Researcher: How does a nanobody grip a largely water-repelling patch of helices and strands while also satisfying its arginines and exposed backbone? That is the problem on this ABM domain-containing protein.

The target is: MPLPETNDAGRGSVMFVNRFTLSGSAEDFEAAFAGTAEFLCRRPGFRWHTLLVPAETGHRAAGTRPQYVNVAVWDDEASFRAALAHPNFPAHAAALRALSTSEPALYRHRQVRVAPDVPAPSGPGGWSV

The starting nanobody is: QVQLVETGGGLVQPGGSLRLSCTASGFTFSDYFMNWVRQAPGKGLEWLSLIQNKDGYPSYADSVKGRFTISRDNAKNTLYLQMNSLQPDDTAVYFCAREDHKDDLQLFNVRYHWGQGTQVTVSS

Modelled complex:
Amino acid sequence: MPLPETNDAGRGSVMFVNRFTLSGSAEDFEAAFAGTAEFLCRRPGFRWHTLLVPAETGHRAAGTRPQYVNVAVWDDEASFRAALAHPNFPAHAAALRALSTSEPALYRHRQVRVAPDVPAPSGPGGWSV
Amino acid sequence: QVQLVETGGGLVQPGGSLRLSCTASGFTFSDYFMNWVRQAPGKGLEWLSLIQNKDGYPSYADSVKGRFTISRDNAKNTLYLQMNSLQPDDTAVYFCAREDHKDDLQLFNVRYHWGQGTQVTVSS
């Protein structure tokens, strides 16, 4: 199984990961996030995103602040940076900051594996590998 | 030595108007995005508006769009918020805030420098 090699690295899609710790309500955060996602998904180079919660929803400790993780894939770093440079983006970012703190980071694919016989997701921005 | 000082708060009747000012010192005011944020009694922070650096583009939360107007006077190092058609649920402490970011990723988790806040009370 071939792995991405360093000689073709620096090209291709990038993955943005942002972990949010809420200070506001989950309802308000999801509404603000939906508005931000709706804006970003219309930017050139957006592929797909998913907003994640911990899978162990039945196990919780008292006083644990809610957490969300956004994972988004873009055509390249330049497209992602251009979306953040759009004049309307700062208002979306400000709305999220009012409800959360976060840990944003941008990644390049280092290794990609797909199980045999797994169908590619249909639609724009799906994983095909 | 960054300082942000809000003035212009006070008591106003429903339907009234108020203009908040924020005087900035200790930094090059025109280089920074500036925000207004409020905190109503017993509630969390609510972002209201921002204005981008220079004579930049203003943005508003839906809750205040059409009633509030953000502006800046870079020669006077002053940020403004014109508030019209005030209602009792606009009662809050209003904060001026400078965005501290140099990287586009930092827009997601910008540090703020806050002013002390000014109380606005809308009551009959």
């Amino acid at each position: 199984m071939p792995l991405p090699e360093t000689n073709d690295a620096g090209r291709g899609s990038v993955m943005f990961v942002n972990r949010f710790t809420l200070s506001g309500s989950a309802e308000d955060f999801e509404a603000a996030f939906a508005g931000t996602a709706e804006f970003l998904c219309r930017r050139p180079g957006f592929r797909w995103h998913t907003l994640l919660v911990p899978a162990e929803t039945g196990h919780r400790a008292a006083g644990t602040r809610p957490q969300y993780v956004n994972v988004a894939v873009w055509d390249d770093e330049a497209s992602f940076r251009a979306a953040l440079a759009h004049p309307n983006f700062p208002a979306h970012a400000a709305a999220l900051r009012a409800l959360s703190t976060s840990e944003p980071a941008l990644y390049r694919h280092r290794q990609v594996r797909v199980a045999p016989d797994v169908p590619a997701p249909s639609g724009p921005g799906g994983w095909s590998v | 030595q960054v300082q942000l000082v809000e003035t212009g708060g006070g008591l106003v009747q429903p339907g009234g108007s108020l203009r908040l000012s924020c005087t900035a010192s200790g930094f090059t005011f025109s280089d920074y995005f500036m925000n207004w944020v409020r905190q109503a009694p017993g509630k969390g922070l609510e972002w209201l508006s921002l204005i981008q650096n220079k004579d930049g583009y203003p943005s508003y939360a839906d809750s205040v769009k059409g009633r509030f107007t953000i502006s800046r006077d870079n020669a006077k190092n002053t940020l403004y918020l014109q508030m019209n058609s005030l209602q009792p649920d606009d009662t809050a402490v209003y904060f001026c805030a400078r965005e501290d970011h140099k990287d586009d990723l930092q827009l997601f988790n910008v540090r703020y420098h806050w002013g002390q806040g000014t109380q606005v009370t809308v009551s009959s």

Modeller: All structures and effects here are computed, and none is confirmed by experiment. Numbering runs sequentially along each chain, without an antibody scheme.

Researcher: What about methionine in place of Leu107 and tryptophan in place of Phe108, in the binder's CDR3?

Modeller: Leu107 touches target Phe89, while Phe108 meets target Phe16, Leu84, Phe89 and Pro104. Predicted binding is stronger, and this becomes the working design. On the target, Met107 adds Pro90 and Ala93, and Trp108 adds Phe20, Thr36, Leu40 and Leu96. Fuller hydrophobic packing probably helps, though neither change earns sole credit.

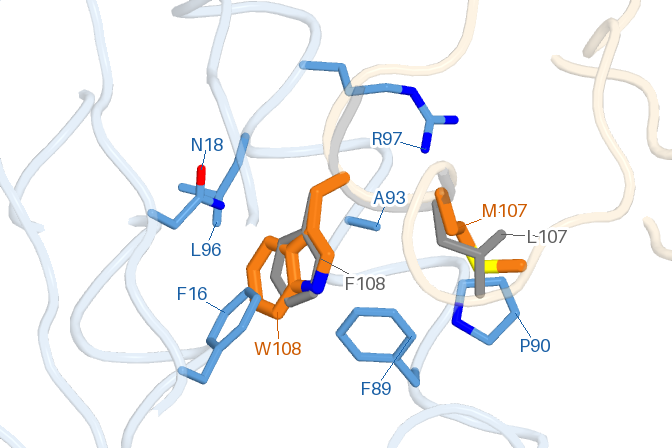
Methionine and tryptophan in place of Leu107 and Phe108 near target Phe16, Phe89 and Leu96, with old side chains gray, new ones orange and target residues blue. Only one of the repeated predictions is pictured each time, with dashes for its possible hydrogen bonds; the text follows the consensus of the predictions, so the two can differ.

Researcher: And proline in place of the binder's Asp104?

Modeller: This CDR3 aspartate touches target Leu84 and forms a salt bridge with target Arg81. The predicted effect is positive, so proline stays. It still meets Leu84, while binder Asp103 takes over the bridge. Proline may stiffen the loop.

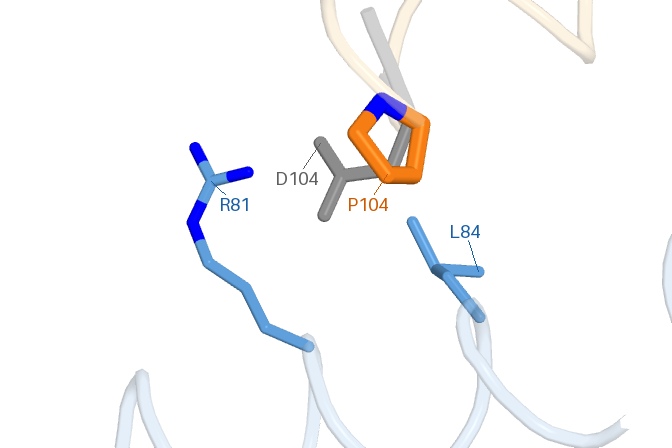
Proline in place of Asp104, beside target Arg81 and Leu84.

Researcher: Isoleucine in place of both Phe33 and Met107?

Modeller: Phe33, in CDR1, rests on target Pro90, and Met107 on target Phe89 and Pro90. Predicted binding is far weaker, and both changes are dropped. No reliable pose emerges, so contacts cannot assign blame.

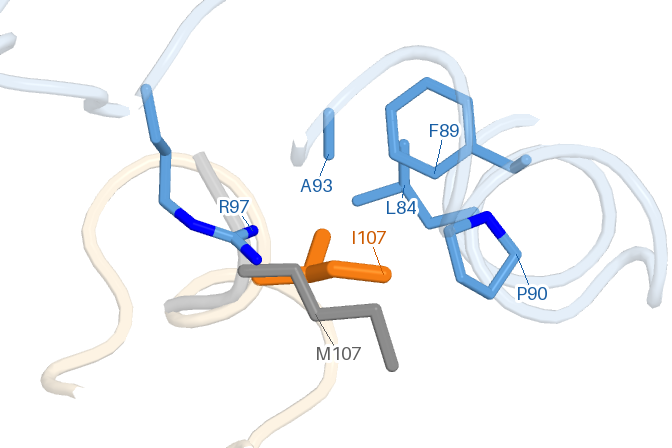
Isoleucine in place of Met107, near target Phe89 and Pro90.

Researcher: What does arginine in place of Leu50 do?

Modeller: Leu50, in CDR2, also lies against target Pro90. The change is predicted to destabilize the complex greatly, so leucine remains. The binder's placement becomes uncertain, perhaps because burying a charge here is costly.

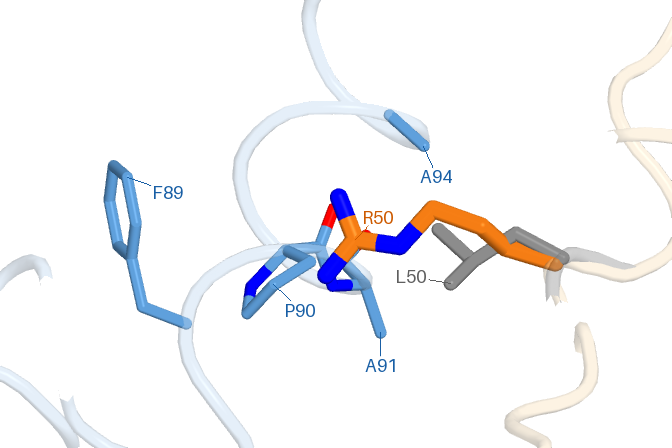
Arginine in place of Leu50, overlaid on the earlier pose near target Pro90 and Ala91.

Researcher: Alanine in place of Val110?

Modeller: This CDR3 valine contacts target Arg97. Alanine is predicted to stabilize the complex and joins the working design. It keeps that contact, and binder Glu99 now also packs against Arg97, although Asp103 loses its bridge. A smaller side chain may leave Glu99 and Arg97 room to settle together.

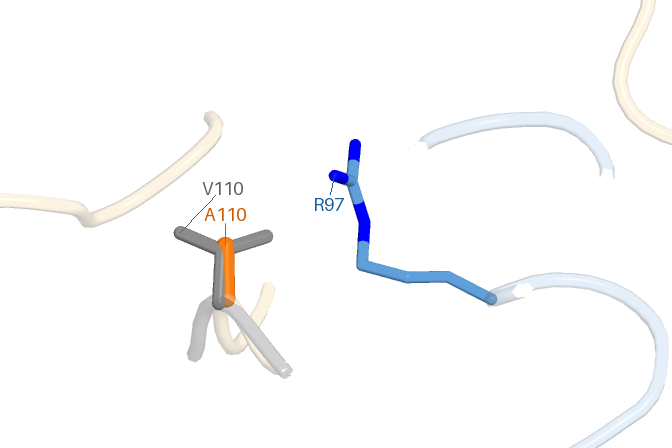
Alanine in place of Val110, beside target Arg97.

Researcher: How about glutamate in place of Tyr112?

Modeller: Tyr112, in CDR3, hydrogen-bonds to target Arg97. The predicted effect is strongly negative, so tyrosine stays. Glutamate finds no lasting partner, and binder Asn109 loses its bond to target Ser102's backbone. Despite its complementary charge, glutamate may be too short.

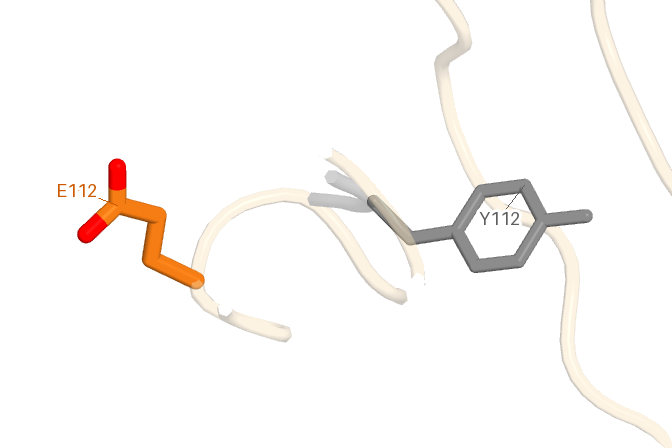
Glutamate in place of Tyr112, with the old binder overlaid on the new pose and no target residue close enough to draw.

Researcher: Leucine in place of Gln52, with tyrosine in place of Trp108?

Modeller: Gln52, in CDR2, hydrogen-bonds to target Pro87's backbone, while Trp108 fills the pocket around target Phe16 and Phe89. Predicted binding is much weaker, and neither is kept. Leu52 has no stable contact, Tyr108 reaches less of the pocket, and binder Tyr57 loses its bond to target Asn88. This trial alone cannot separate the changes.

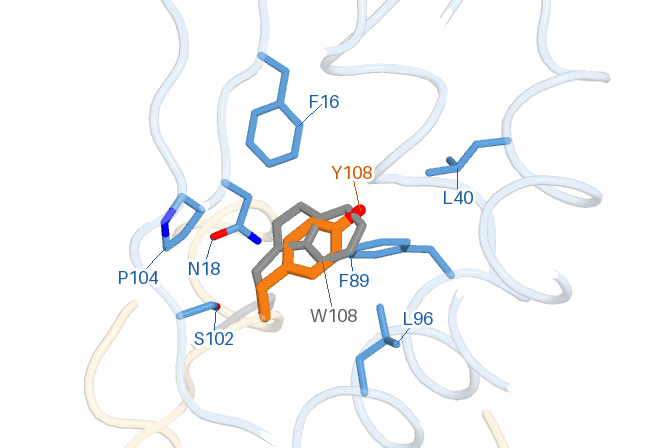
Tyrosine in place of Trp108, near target Phe16, Phe89 and Leu96.

Researcher: Tyrosine in place of Phe33?

Modeller: Phe33 leans on target Pro90. Predicted binding is essentially unchanged, so phenylalanine remains. Tyrosine makes the same contact, suggesting that the ring does the work.

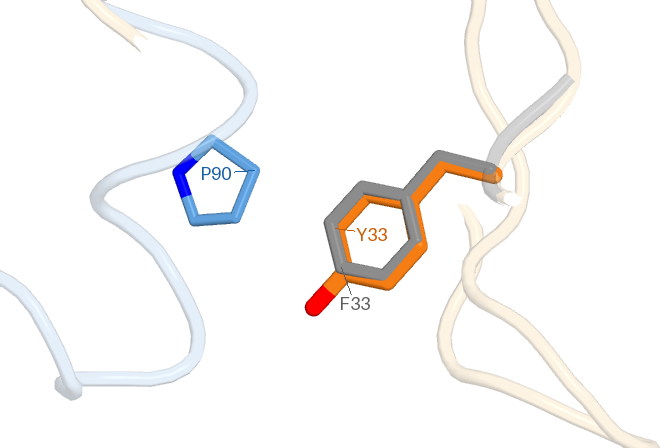
Tyrosine in place of Phe33, beside target Pro90.

Researcher: What about tyrosine in place of Met107 and phenylalanine in place of Trp108?

Modeller: Met107 touches target Phe89 and Pro90, next to Trp108 in the pocket. The predicted effect is negative, and the working design stands. Tyr107 keeps methionine's contacts, but Phe108 loses target Phe20, Thr36 and Leu40. Either looser filling or the bulkier Tyr107 could be responsible.

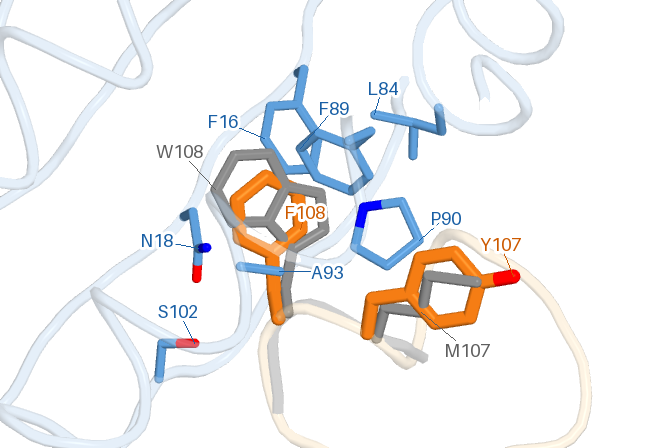
Tyrosine and phenylalanine in place of Met107 and Trp108, near target Phe16, Phe89 and Pro90.

Researcher: Tryptophan in place of Ala110?

Modeller: Ala110 sits against target Arg97. Tryptophan is predicted to destabilize the complex sharply and is set aside. It still touches Arg97, and some contacts appear elsewhere, but binder Leu105 loses target Leu84. Its bulk may displace the loop.

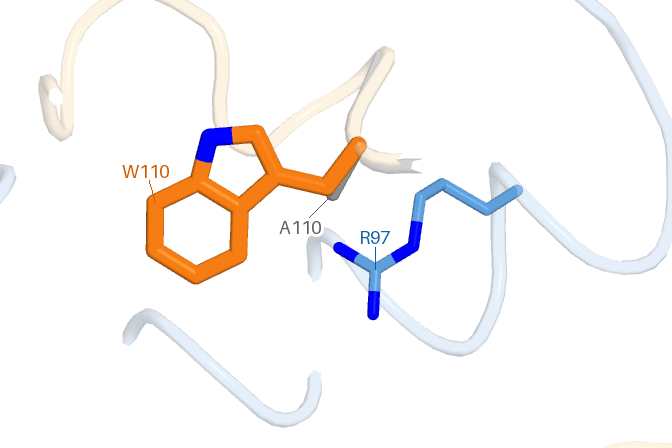
Tryptophan in place of Ala110, beside target Arg97.

Researcher: And glutamate in place of Ala110, against that same arginine?

Modeller: Predicted binding is far weaker, so alanine stays. Glutamate touches target Arg97 without forming a salt bridge, and binder Glu99 loses its packing there. It may crowd or repel Glu99.

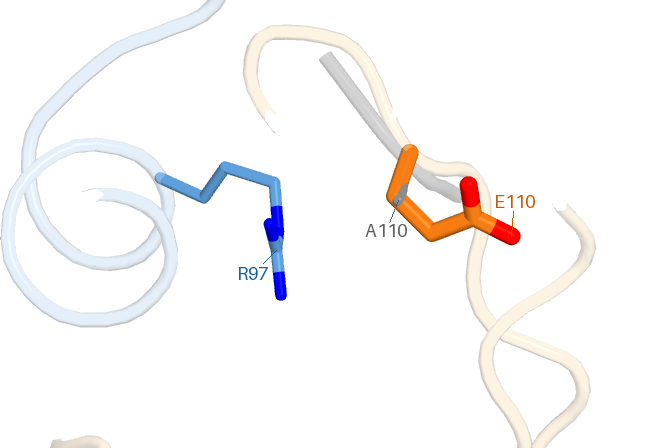
Glutamate in place of Ala110, beside target Arg97.

Researcher: What does tyrosine in place of Trp108 do alone?

Modeller: Trp108 spans the pocket, reaching target Phe20, Thr36, Leu40 and Leu84. The predicted effect is about neutral, and tryptophan is retained. Tyrosine loses those partners but keeps target Phe16, Phe89, Leu96 and Pro104, which apparently suffice. That points to Leu52 as the likely liability in the earlier pair.

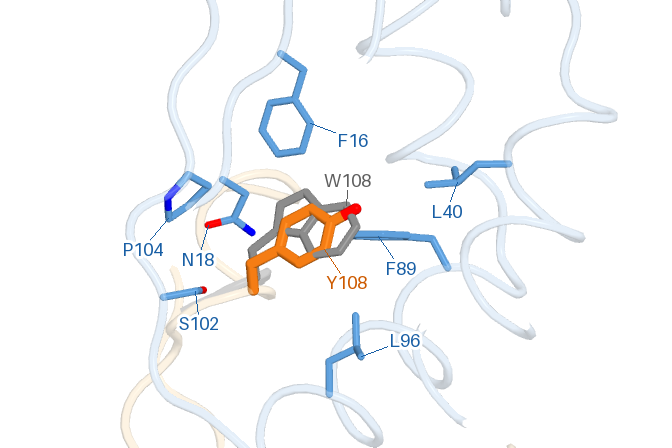
Tyrosine in place of Trp108, near target Phe16, Leu40 and Phe89.

Researcher: Asparagine in place of Leu50?

Modeller: Leu50 presses on target Pro90. Here the predicted effect is strongly negative, so leucine stays. Asparagine still touches Pro90, but binder Phe33 loses it, and binder Gln52 loses its bond to the target backbone. As with arginine, a polar group seems ill suited to this nonpolar spot.

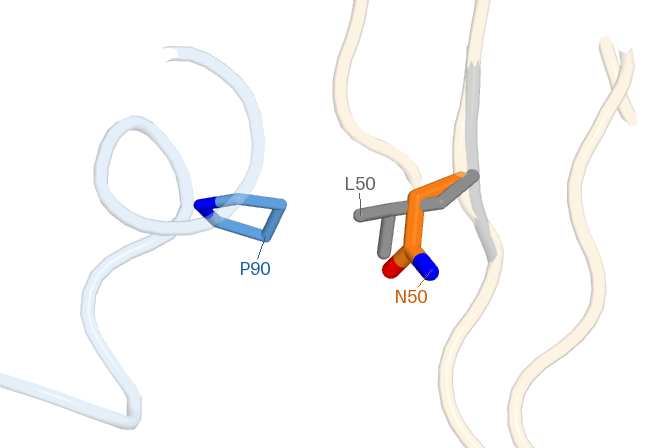
Asparagine in place of Leu50 near target Pro90, with the old binder overlaid on the new pose.

Researcher: Isoleucine in place of Gln52?

Modeller: Gln52 bonds to target Pro87's backbone. Predicted binding is much weaker, and glutamine is kept. Isoleucine only grazes target Pro90, and binder Tyr57 again loses target Asn88. Like leucine, its side chain cannot hydrogen-bond, which probably explains the cost.

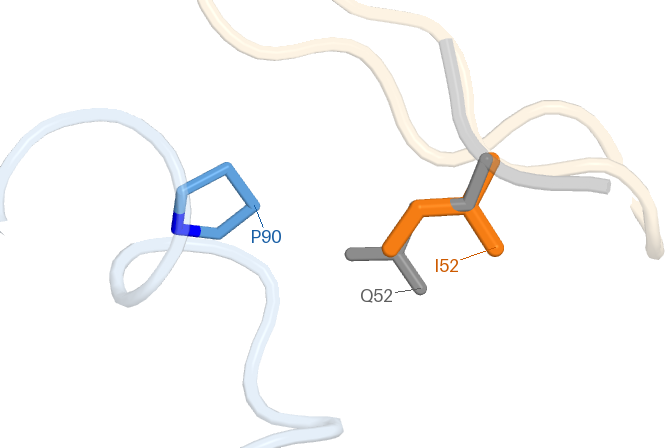
Isoleucine in place of Gln52 near target Pro90, with the old binder overlaid on the new pose.

Researcher: Serine in place of the binder's Pro104, with glycine in place of Asn109?

Modeller: That proline touches target Leu84, while Asn109 bonds to target Ser102's backbone and touches target Pro104. The pair is predicted to destabilize the complex greatly and is dropped. Serine retains Leu84, but glycine only brushes the target. The lost bond or a floppier CDR3 could each contribute.

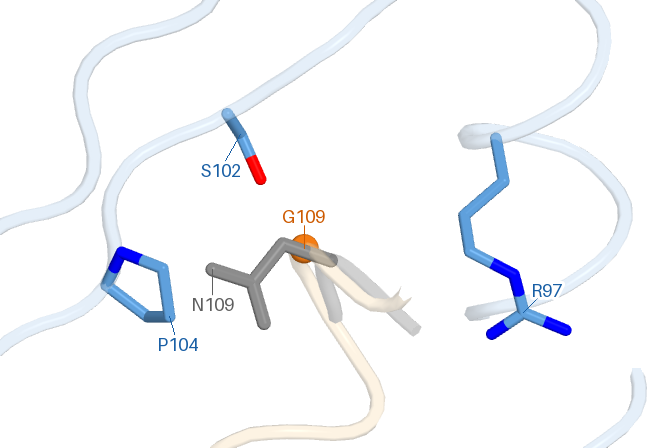
Glycine in place of Asn109, near target Arg97, Ser102 and Pro104.

Researcher: Which design ranks highest overall?

Modeller: The one carrying Pro104, Met107, Trp108 and Ala110, with a confidently modelled interface and far stronger predicted binding than the start: QVQLVETGGGLVQPGGSLRLSCTASGFTFSDYFMNWVRQAPGKGLEWLSLIQNKDGYPSYADSVKGRFTISRDNAKNTLYLQMNSLQPDDTAVYFCAREDHKDPLQMWNARYHWGQGTQVTVSS

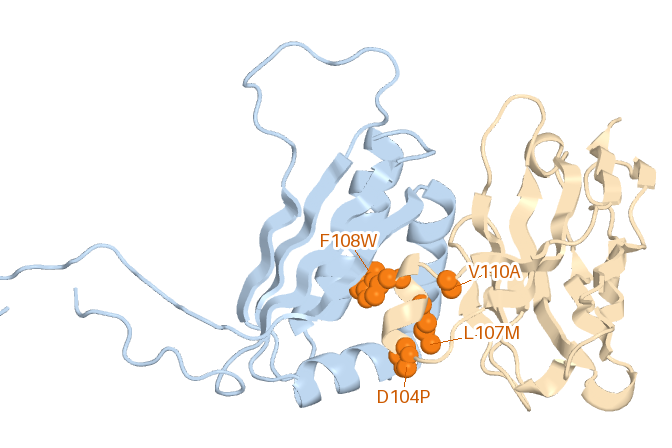
The final complex, with the target pale blue, the binder pale orange and side chains that differ from the start as orange spheres.

Researcher: So what does this target want from a binder?

Modeller: The predictions favor a large aromatic at binder position 108, tryptophan or tyrosine, in the hydrophobic pocket, supported by Met107 and Pro104 in the same loop. Around target Pro90, they favor nonpolar Leu50 and accept phenylalanine or tyrosine at position 33.

They also favor keeping the binder's polar anchors: Gln52 and probably Asn109 for the target backbone, and Glu99 and Tyr112 for target Arg97, with a small Ala110 alongside. They disfavor polar or charged residues at 50, aliphatic ones at 52, bulk or negative charge at 110, and glutamate at 112.